Side-chain swaps in an antibody Fv against Diazepam-binding inhibitor-like 5

The target is Diazepam-binding inhibitor-like 5: MACAAVKQLKGPVSDQEKLVVYSFYKQATQGDCDIPAPPATDVKAKAKWEAWNENKGMSKMDAMRIYVTKVEELKKKETG

The starting Fv, with VH and VL each numbered sequentially: VH: QVQLVQSGAELKKPGASVKLSCKASGYRFTKYFISWVKQATGQGLEWIGEIYPKLGIAYYNEKFKGRATLTADKSTSTAYMELRSLRSEDSAVYFCARSTYEGAFDIWGTGTTVTVSS VL: DIQMTQSPSSLSASVGDRVTITCKASDHIDGLLAWYQQKPGQAPRLLISGASNLHTGVPSRFSGSGTGKDYTLTISSLQPEDFATYYCQQAGGLPYTFGGGTKVEIK

In silico complex, binder last:
């Protein structure tokens, strides 16, 4: 299970790549984004919310598969 | 109107390949998985695989892995399925379908009949 | 692979009858089950998702229930337009798999 692996990513993985992985993790574990958008002044929270909300409508199982795929891709970049 | 429009019927010989198209309209093509489903005449339904067009990531039924290739063209909102090394048992109607939140298929294409004759 | 055993394979019923179709999964699918209607020459049509969620535009005489491995589609009062073949489909794991179908014939 790769559910905690995003927190273990180190090295040259960009903030945007981490955000993409986060979004599929949230969709996979929690389903559609169902919380209100945070204030625009909380830039980091808003970016996370927007990333999660973009995956609205994806099944939890599909989201988990994408998450695992992306985590494995990024882990290869770190070791390559 | 949300719809998936599939390419026309195909007649092929054993050993050939076929590439089927599925053009989406009325929704954001990149937001949803597209699955492909086989139905041989008078038979049930068999899932071939799915693709996430935004990332080009596909997952396959092992039964078809190695012969089926799923692709998507974001600029034309079209998903494709190529099936190689055709045999007579590949004769069927092939559907594309859009996945919902709970893994169901809420929009189905019109189907493409593929006939493989010796 | 998760096998879906659907029963009966066919049935005959009169308009107004209550019809029940069942699917049993070979493993737990946690309610990730869909029901489809298919008429000859047409693509399947989604009726129920998530075991019990009626899809938009589907008449309320259709309902779904079940948990774990055992799922049921019910038509509370069969209508002439309900002549069709019905399929279940699990989304609990890949490959997605379908039941063998139930052909409903109206007497």
């Amino acid at each position: 299970m790769a559910c905690a692996a995003v927190k273990q990513l180190k090295g040259p993985v960009s903030d945007q790549e981490k955000l993409v992985v986060y979004s599929f993790y949230k969709q996979a574990t929690q389903g559609d984004c169902d919380i209100p958008a945070p204030p625009a002044t909380d830039v980091k929270a808003k970016a996370k919310w927007e990333a999660w909300n973009e995956n609205k409508g994806m099944s939890k199982m599909d989201a988990m598969r994408i998450y695992v795929t992306k985590v494995e891709e990024l882990k290869k970049k770190e070791t390559g | 109107q949300v719809q998936l429009v599939q390419s026309g019927a195909e007649l092929k010989k054993p050993g050939a390949s076929v590439k089927l198209s599925c053009k989406a309209s009325g929704y954001r093509f990149t937001k949803y998985f597209i699955s492909w489903v086989k139905q041989a005449t008078g038979q049930g339904l068999e899932w071939i695989g799915e693709i996430y067009p935004k990332l080009g990531i596909a997952y396959y039924n092992e039964k078809f892995k190695g012969r089926a290739t799923l692709t998507a063209d974001k600029s034309t909102s079209t998903a494709y399925m190529e099936l190689r090394s055709l045999r007579s048992e590949d004769s069927a109607v092939y559907f594309c379908a859009r996945s919902t939140y709970e893994g169901a298929f809420d929009i189905w294409g019109t189907g493409t009949t593929v006939t493989v004759s010796s | 692979d998760i096998q879906m055993t659907q029963s009966p394979s066919s049935l005959s019923a009169s308009v107004g009858d209550r019809v029940t179709i069942t699917c049993k999964a070979s493993d737990h699918i946690d309610g990730l089950l869909a029901w489809y209607q298919q008429k000859p020459g047409q693509a399947p049509r989604l009726l129920i998702s998530g075991a019990s969620n009626l899809h938009t535009g589907v008449p309320s005489r259709f309902s779904g229930s079940g948990t774990g491995k055992d799922y049921t589609l019910t038509i509370s009062s069969l209508q002439p337009e309900d002549f069709a073949t019905y399929y279940c489909q699990q989304a609990g794991g890949l490959p997605y798999t379908f039941g063998g179908g139930t052909k409903v014939e109206i007497k």

All structures and binding changes described here come from a computational model, and none has been measured.

Step 1. VL Gly92, in CDR-L3, only grazes the target's Met61. What happens when G92Y puts a large aromatic side chain there? Prediction: The swap is expected to reduce affinity relative to the starting design. The model cannot place the variant on the target with confidence, so its contacts are unknown. The ring may lack room, or the loop may need the backbone freedom of glycine.

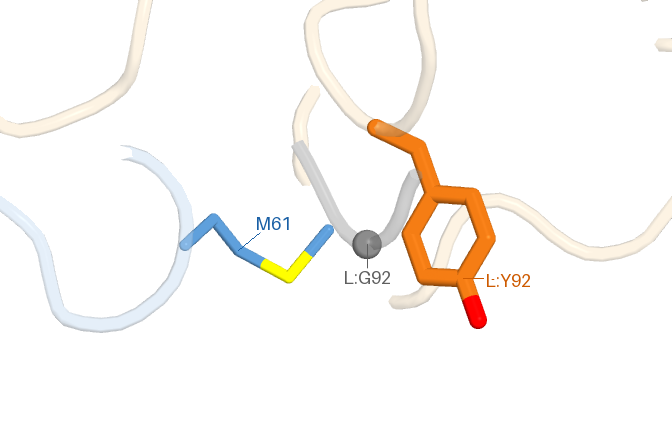
VL G92Y beside target Met61, with the old side chain in gray, the new one in orange and the target in blue. In every panel, a dashed line is a polar contact in that particular model; the text follows the consensus of the predictions, so the two can differ.

Step 2. VH Phe33, in CDR-H1, rests against the target's Met58, Asp62 and Ile66, while VL Ala91 brushes its Met61. How does VH F33L + VL A91G, which shrinks both, compare with the start? Prediction: The pair comes out behind in the prediction, with no reliable bound structure. Leucine may fill the ring's space poorly and glycine may loosen CDR-L3, but this step cannot separate the two effects.

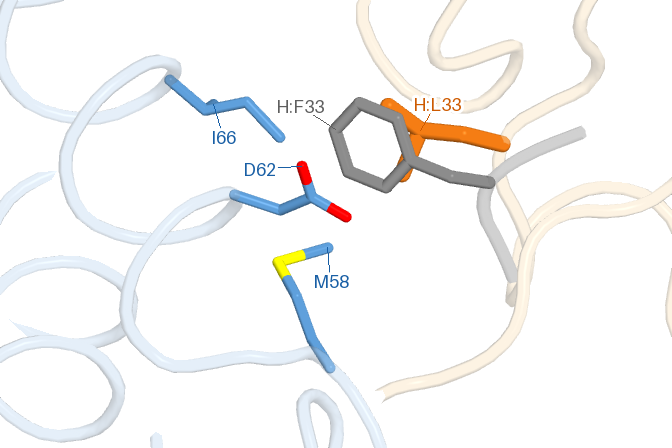
VH F33L with target Met58, Asp62 and Ile66.

Step 3. VH Ile57, in CDR-H2, lies against the target's Ile66 and Thr69. What does trimming one carbon with I57V do? Prediction: It is predicted to diminish binding. No trustworthy complex emerges. Since valine keeps the branching and nonpolar character of isoleucine, its shorter reach toward the target helix is a plausible cause.

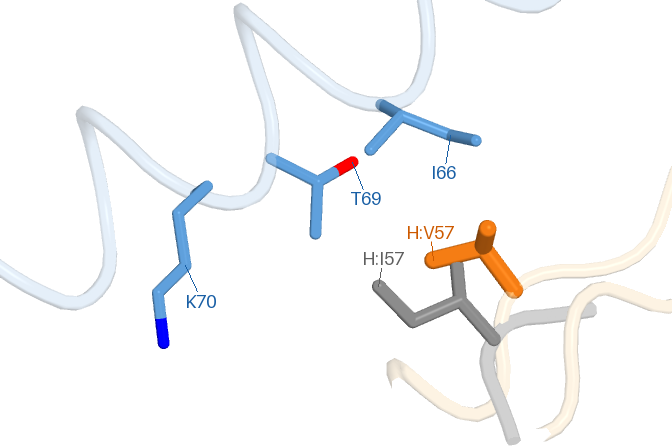
VH I57V near target Ile66, Thr69 and Lys70.

Step 4. VH Tyr59, in CDR-H2, leans on the target's Arg65 and hydrogen-bonds to its Thr69 and to the backbone of Arg65 and Ile66. VH Phe33 covers target Met58, Asp62 and Ile66. What follows from VH F33Y + Y59L? Prediction: Affinity is expected to fall, and the binding geometry becomes uncertain. Leucine cannot make tyrosine's side-chain hydrogen bonds, which suggests one cause, although the hydroxyl added at VH position 33 could also contribute.

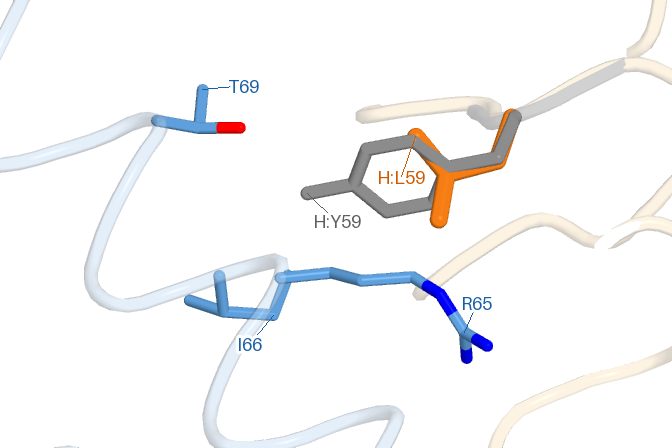
VH Y59L, overlaid on the earlier design's pose, with target Arg65, Ile66 and Thr69.

Step 5. How does VH F33L fare alone, replacing the ring that meets target Met58, Asp62 and Ile66 while VL Ala91 stays? Prediction: The single swap is predicted to diminish binding, so the setback in step 2 does not require VL A91G. There is no dependable structure to inspect, but a flat ring probably fits this patch in a way that a branched aliphatic group does not.

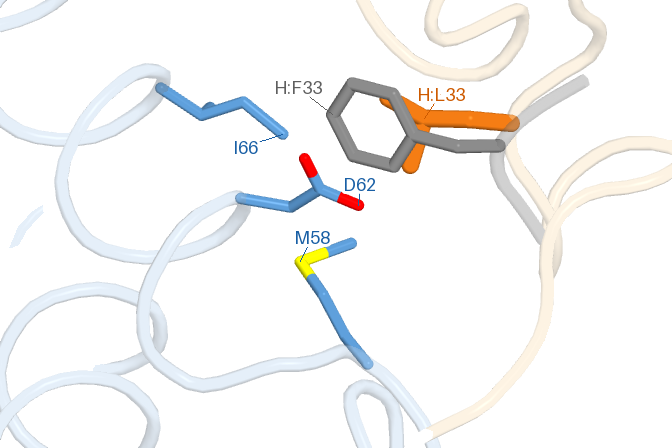
The VH F33L site, facing target Met58, Asp62 and Ile66.

Step 6. VH Tyr101, in CDR-H3, contacts the target's Gly31, Asp32 and Gly57, and its backbone hydrogen-bonds to that of Gly57. What is the effect of Y101L? Prediction: Leucine comes out behind in the prediction, and the Fv finds no convincing placement. A backbone hydrogen bond needs no particular side chain, so the trouble may be how branched leucine sits against the target's loop in this design.

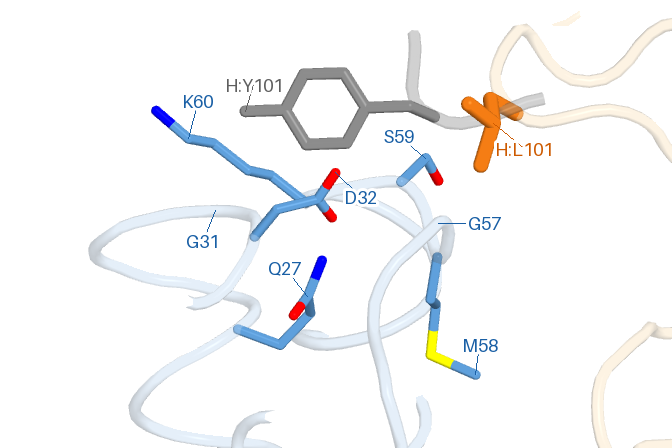
VH Y101L among target residues including Gly31, Asp32 and Gly57.

Step 7. In CDR-L3, VL Tyr96 hydrogen-bonds to the target's Asp62, and VL Gly92 just reaches its Met61. Where does VL G92E + Y96F land? Prediction: Together the swaps are expected to reduce affinity. The contacts cannot be read reliably. Phenylalanine lacks the hydrogen-bonding hydroxyl, and glutamate brings negative charge to the neighborhood of target Asp62 while replacing a flexible glycine. Any of these could matter.

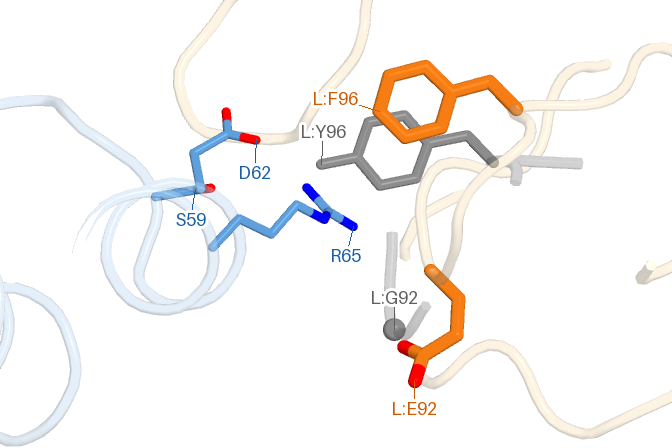
VL G92E + Y96F with target Ser59, Asp62 and Arg65.

Step 8. VH Lys31, in CDR-H1, makes only glancing contact with the target's Glu54 and Lys56. What comes of K31W? Prediction: Tryptophan is predicted to diminish binding, and the model settles on no clear complex. A bulky, largely nonpolar ring may suit this charged stretch less well than a flexible lysine does.

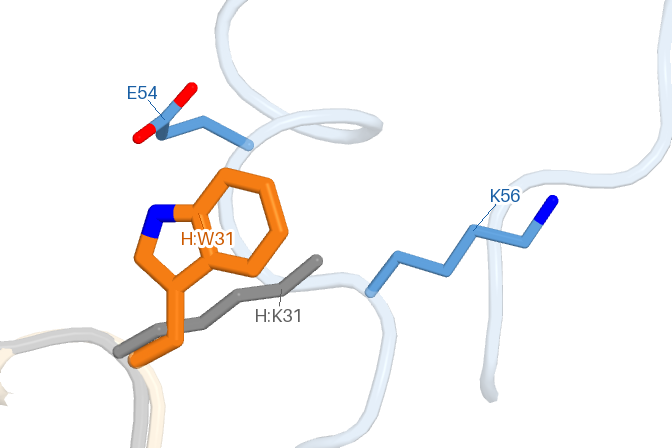
VH K31W, overlaid on the earlier design's pose, beside target Glu54 and Lys56.

Step 9. VH Gly103, in CDR-H3, skims the target's Ser59, and VL Tyr96 hydrogen-bonds to its Asp62. How does VH G103L + VL Y96F compare? Prediction: Predicted binding is about unchanged, and the start remains the running best. VH Leu103 settles against target Ser59 and Met61, while VL Phe96 loses the hydrogen bond and only brushes target Arg65. VH Tyr101 also leaves target Gly31 and Asp32. The added packing may offset these losses.

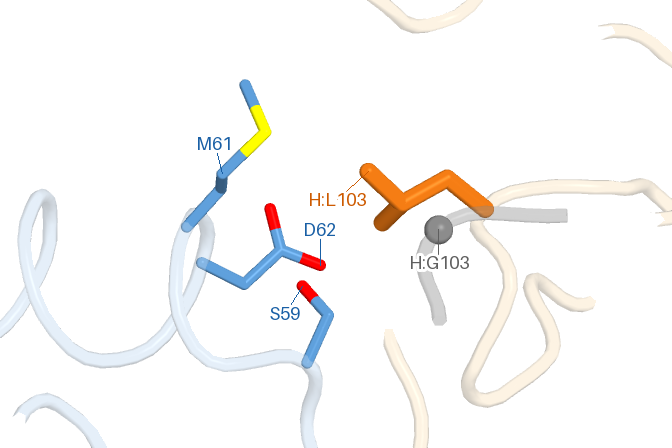
VH G103L with target Ser59, Met61 and Asp62.

Step 10. VH Tyr101 lies on the target's Gly31, Asp32 and Gly57, and VL Gly92 sits at the edge of its Met61. What if both grow, through VH Y101W + VL G92N? Prediction: This variant comes out behind in the prediction. Without a credible bound arrangement, the contacts offer no explanation, and neither swap can be singled out from this step.

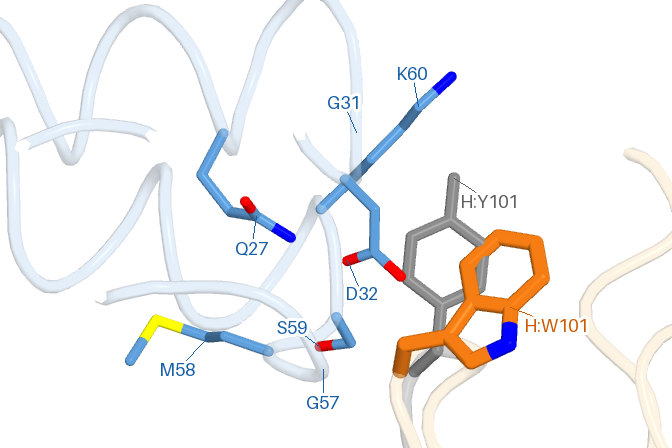
VH Y101W, overlaid on the earlier design's pose, with target residues including Gly31, Asp32 and Gly57.

Step 11. VH Tyr52, in CDR-H2, nestles among the target's Phe24, Met58 and Ile66. What does removing its hydroxyl with Y52F do? Prediction: Made on the starting design, the swap is expected to reduce affinity. The modelled complex is too uncertain to interpret, and the old contacts do not explain the result, since phenylalanine keeps the ring that suits these nonpolar neighbors.

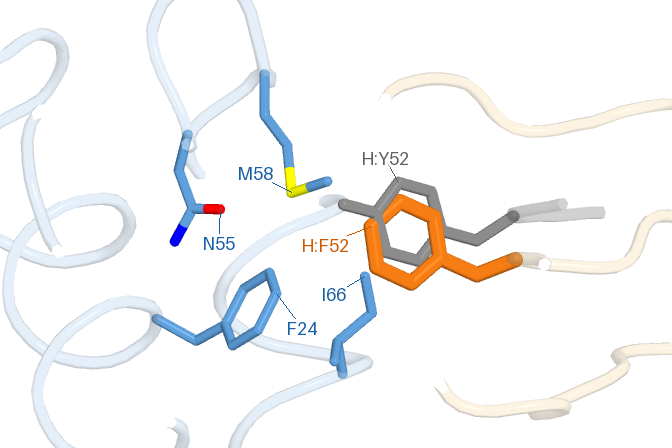
VH Y52F with target Phe24, Asn55, Met58 and Ile66.

Step 12. How does VL G92N behave by itself, putting a modest polar side chain where glycine scarcely meets target Met61? Prediction: Binding is predicted to diminish, again with no well-defined complex. Variants carrying tyrosine, glutamate or asparagine here all trail the start, two of them as single swaps. That points to a need for glycine's small size or flexibility.

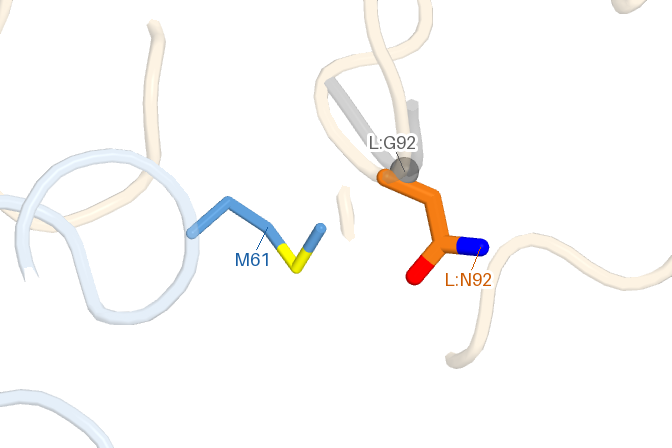
VL G92N, overlaid on the earlier design's pose, next to target Met61.

Step 13. VH Phe33 presses on the target's Met58, Asp62 and Ile66, and VL Leu94, in CDR-L3, on its Arg65. What results from VH F33E + VL L94V? Prediction: The pair is expected to reduce affinity, and its placement is unresolved. Glutamate would put a like charge near target Asp62, and valine might fall short of target Arg65, though their separate effects are unknown.

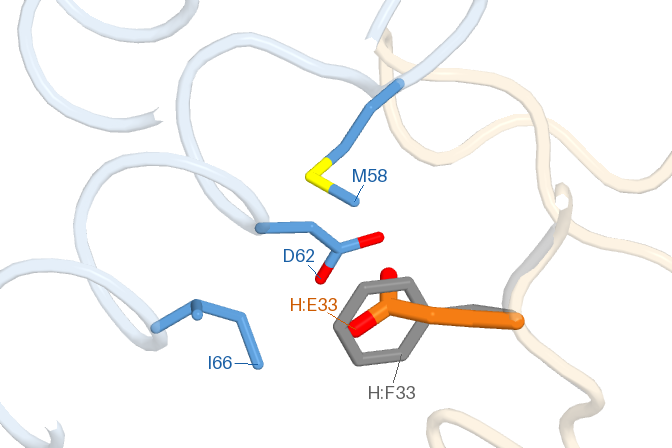
VH F33E, overlaid on the earlier design's pose, with target Met58, Asp62 and Ile66.

Step 14. VH Gly103 has just a faint contact with the target's Ser59. What happens when G103R supplies a long, positively charged side chain? Prediction: The swap is predicted to boost binding, and this design becomes the running best. VH Arg103 lies against target Met61, VH Leu55 gains contact with target Val20, and VH Glu50 is no longer close to the like-charged target Asp62. Meanwhile VH Phe33 loses target Met58, and VH Tyr101 loses target Gly31. Extra packing and a better charge balance around Asp62 are likely reasons. Leucine also reaches Met61 in step 9, but the second swap there prevents a clean comparison.

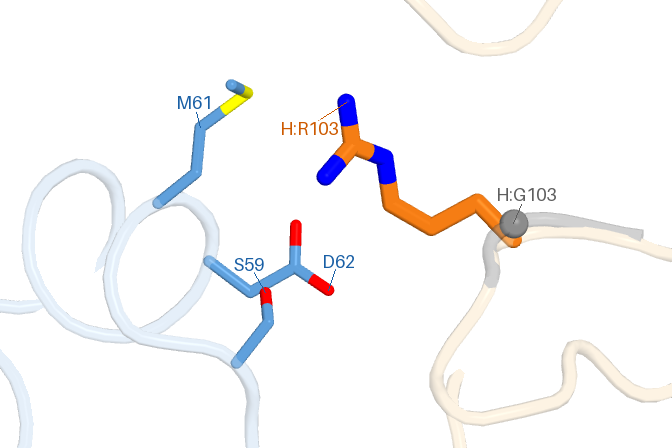
VH G103R, with the old binder overlaid on the new pose, near target Ser59, Met61 and Asp62.

Step 15. In the running best, which now carries VH Arg103, VH Tyr52 contacts the target's Phe24, Met58 and Ile66, while nearby VH Lys54 hardly reaches its Glu54 and Asn55. How does VH Y52F + K54R fare? Prediction: The pair comes out ahead in the prediction, and both swaps are carried forward. VH Phe52 keeps the same partners. VH Arg54 forms a salt bridge with target Glu54, hydrogen-bonds to Asn55 and rests on Phe24. These contacts, along with step 11, suggest that arginine's broad guanidinium group helps, but K54R is not tested alone and the background has changed, so the gain belongs to the pair.

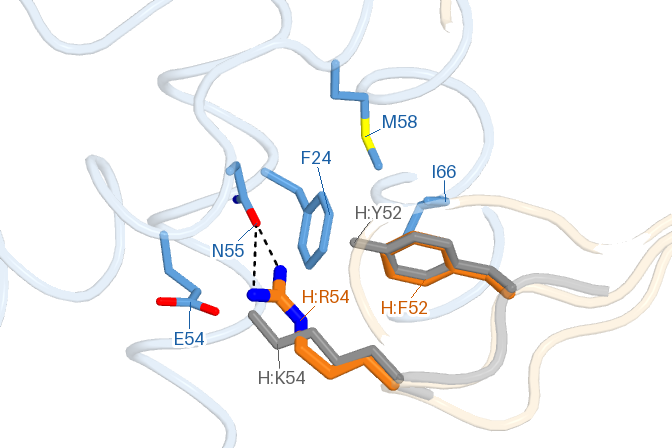
VH Y52F + K54R with target Phe24, Glu54, Asn55, Met58 and Ile66.

Step 16. VH Phe33 now sits against the target's Asp62 and Ile66. What does a flexible nonpolar replacement, F33M, do? Prediction: Methionine is expected to reduce affinity, so the running best stands. VH Met33 holds on to target Ile66 but not Asp62, and VH Glu50 again comes close to that aspartate. As with leucine, nonpolar character alone seems insufficient, and the renewed repulsion may add to the cost.

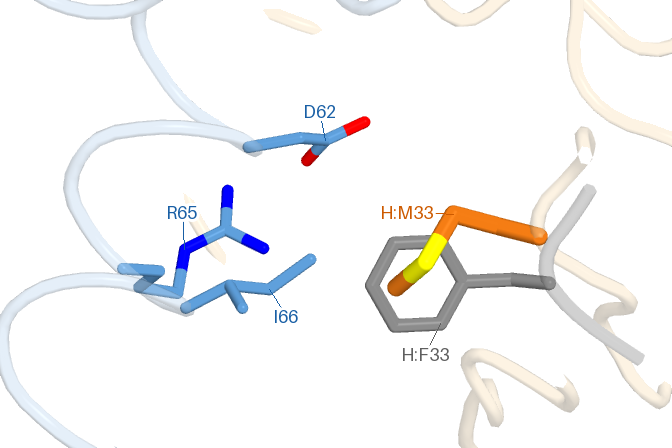
VH F33M beside target Asp62, Arg65 and Ile66.

Step 17. VH Phe52 touches the target's Phe24, Met58 and Ile66. VH Tyr59 lies along target Arg65 and hydrogen-bonds to its backbone and to Thr69. What is the effect of VH F52Y + Y59E? Prediction: The variant comes out far behind in the prediction and yields no reliable complex. Suspicion falls on Y59E, which trades a well-connected ring for a negative charge, whereas F52Y restores a starting residue. Step 4 fits that reading, although neither step isolates VH position 59.

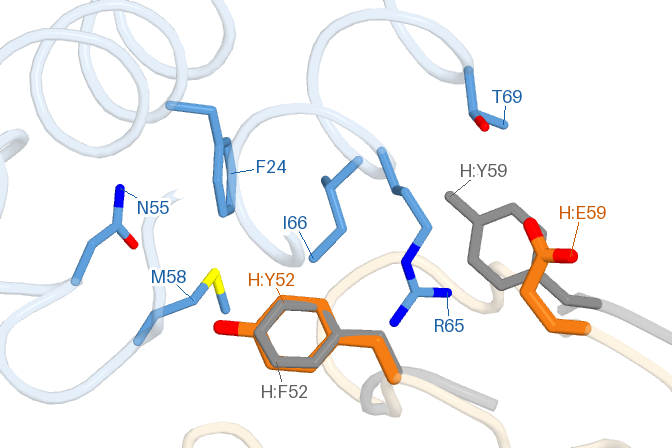
VH F52Y + Y59E with target residues including Phe24, Met58, Arg65 and Thr69.

Step 18. In the running best, VH Tyr101 lies over Gly57 and Met58 of a target loop. What follows when Y101S replaces the ring with a small polar group? Prediction: Serine is expected to enhance affinity, and the swap is kept. VH Ser101 only grazes target Gly57 and Ser59, but VH Lys31 gains a hydrogen bond to the backbone of target Lys56. VH Arg54 comes off target Phe24, and VH Ile57 off target Lys70. The contacts explain the gain only partly. A small residue may let the loops settle differently, and the contrast with leucine in step 6 could reflect either the side chain or the intervening swaps.

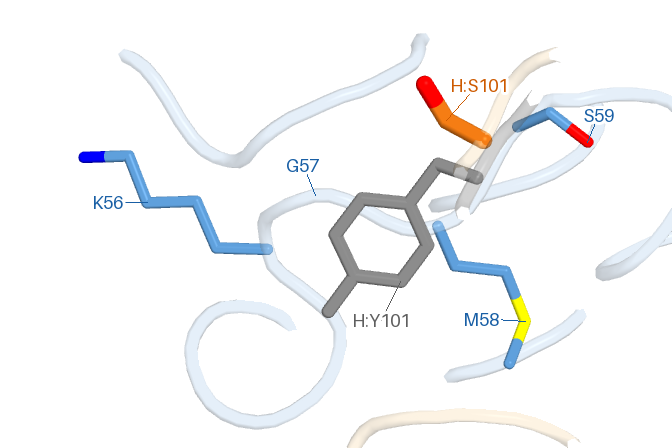
VH Y101S with target Lys56, Gly57, Met58 and Ser59.

The best design overall carries VH Y52F + K54R + Y101S + G103R, with VL unchanged. It comes out far ahead of the start in the prediction, and its interface is modelled with moderate confidence.

Its sequence is: VH: QVQLVQSGAELKKPGASVKLSCKASGYRFTKYFISWVKQATGQGLEWIGEIFPRLGIAYYNEKFKGRATLTADKSTSTAYMELRSLRSEDSAVYFCARSTSERAFDIWGTGTTVTVSS VL: DIQMTQSPSSLSASVGDRVTITCKASDHIDGLLAWYQQKPGQAPRLLISGASNLHTGVPSRFSGSGTGKDYTLTISSLQPEDFATYYCQQAGGLPYTFGGGTKVEIK

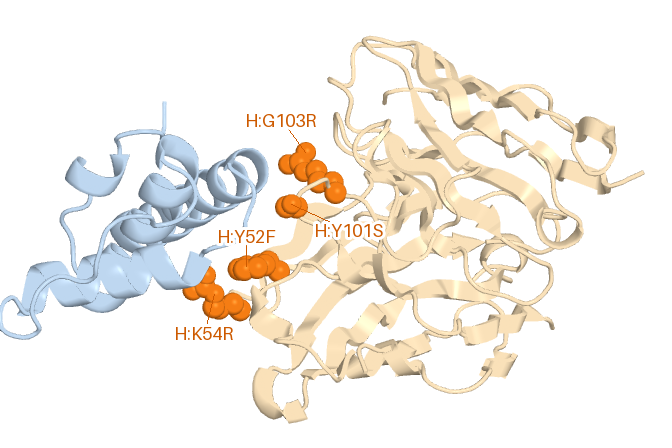
The whole final complex, with the target in pale blue, the binder in pale orange and the side chains that differ from the start as orange spheres.

Against this target, the predictions favor an aromatic core supplied by VH. Phe33 covers the target's Asp62 and Ile66, VH Phe52 meets its Phe24, Met58 and Ile66, and VH Tyr59 combines packing on target Arg65 with hydrogen bonds to that residue's backbone and to Thr69. Aliphatic side chains border this core: VH Leu55 on target Val20 and Phe24, VH Ile57 on target Thr69, and VL Leu94 on target Arg65.

Around the core, they favor long, positively charged side chains. In the final model, VH Arg28 forms a salt bridge with target Glu54, VH Arg54 hydrogen-bonds to target Asn55, and VH Lys31 reaches the backbone of target Lys56. VH Arg103 lies on target Met61 and pairs with Asp62. It also comes near the like-charged target Arg65, which in turn forms a salt bridge with VH Glu50. With the other retained swaps in place, a small serine is favored over tyrosine at VH position 101.

The predictions argue against aliphatic replacements for VH Phe33, shortening VH Ile57, tryptophan at VH position 31, leucine at VH position 101 and replacing VL Gly92. Losing VH Tyr59 also looks costly, though that evidence comes only from paired swaps.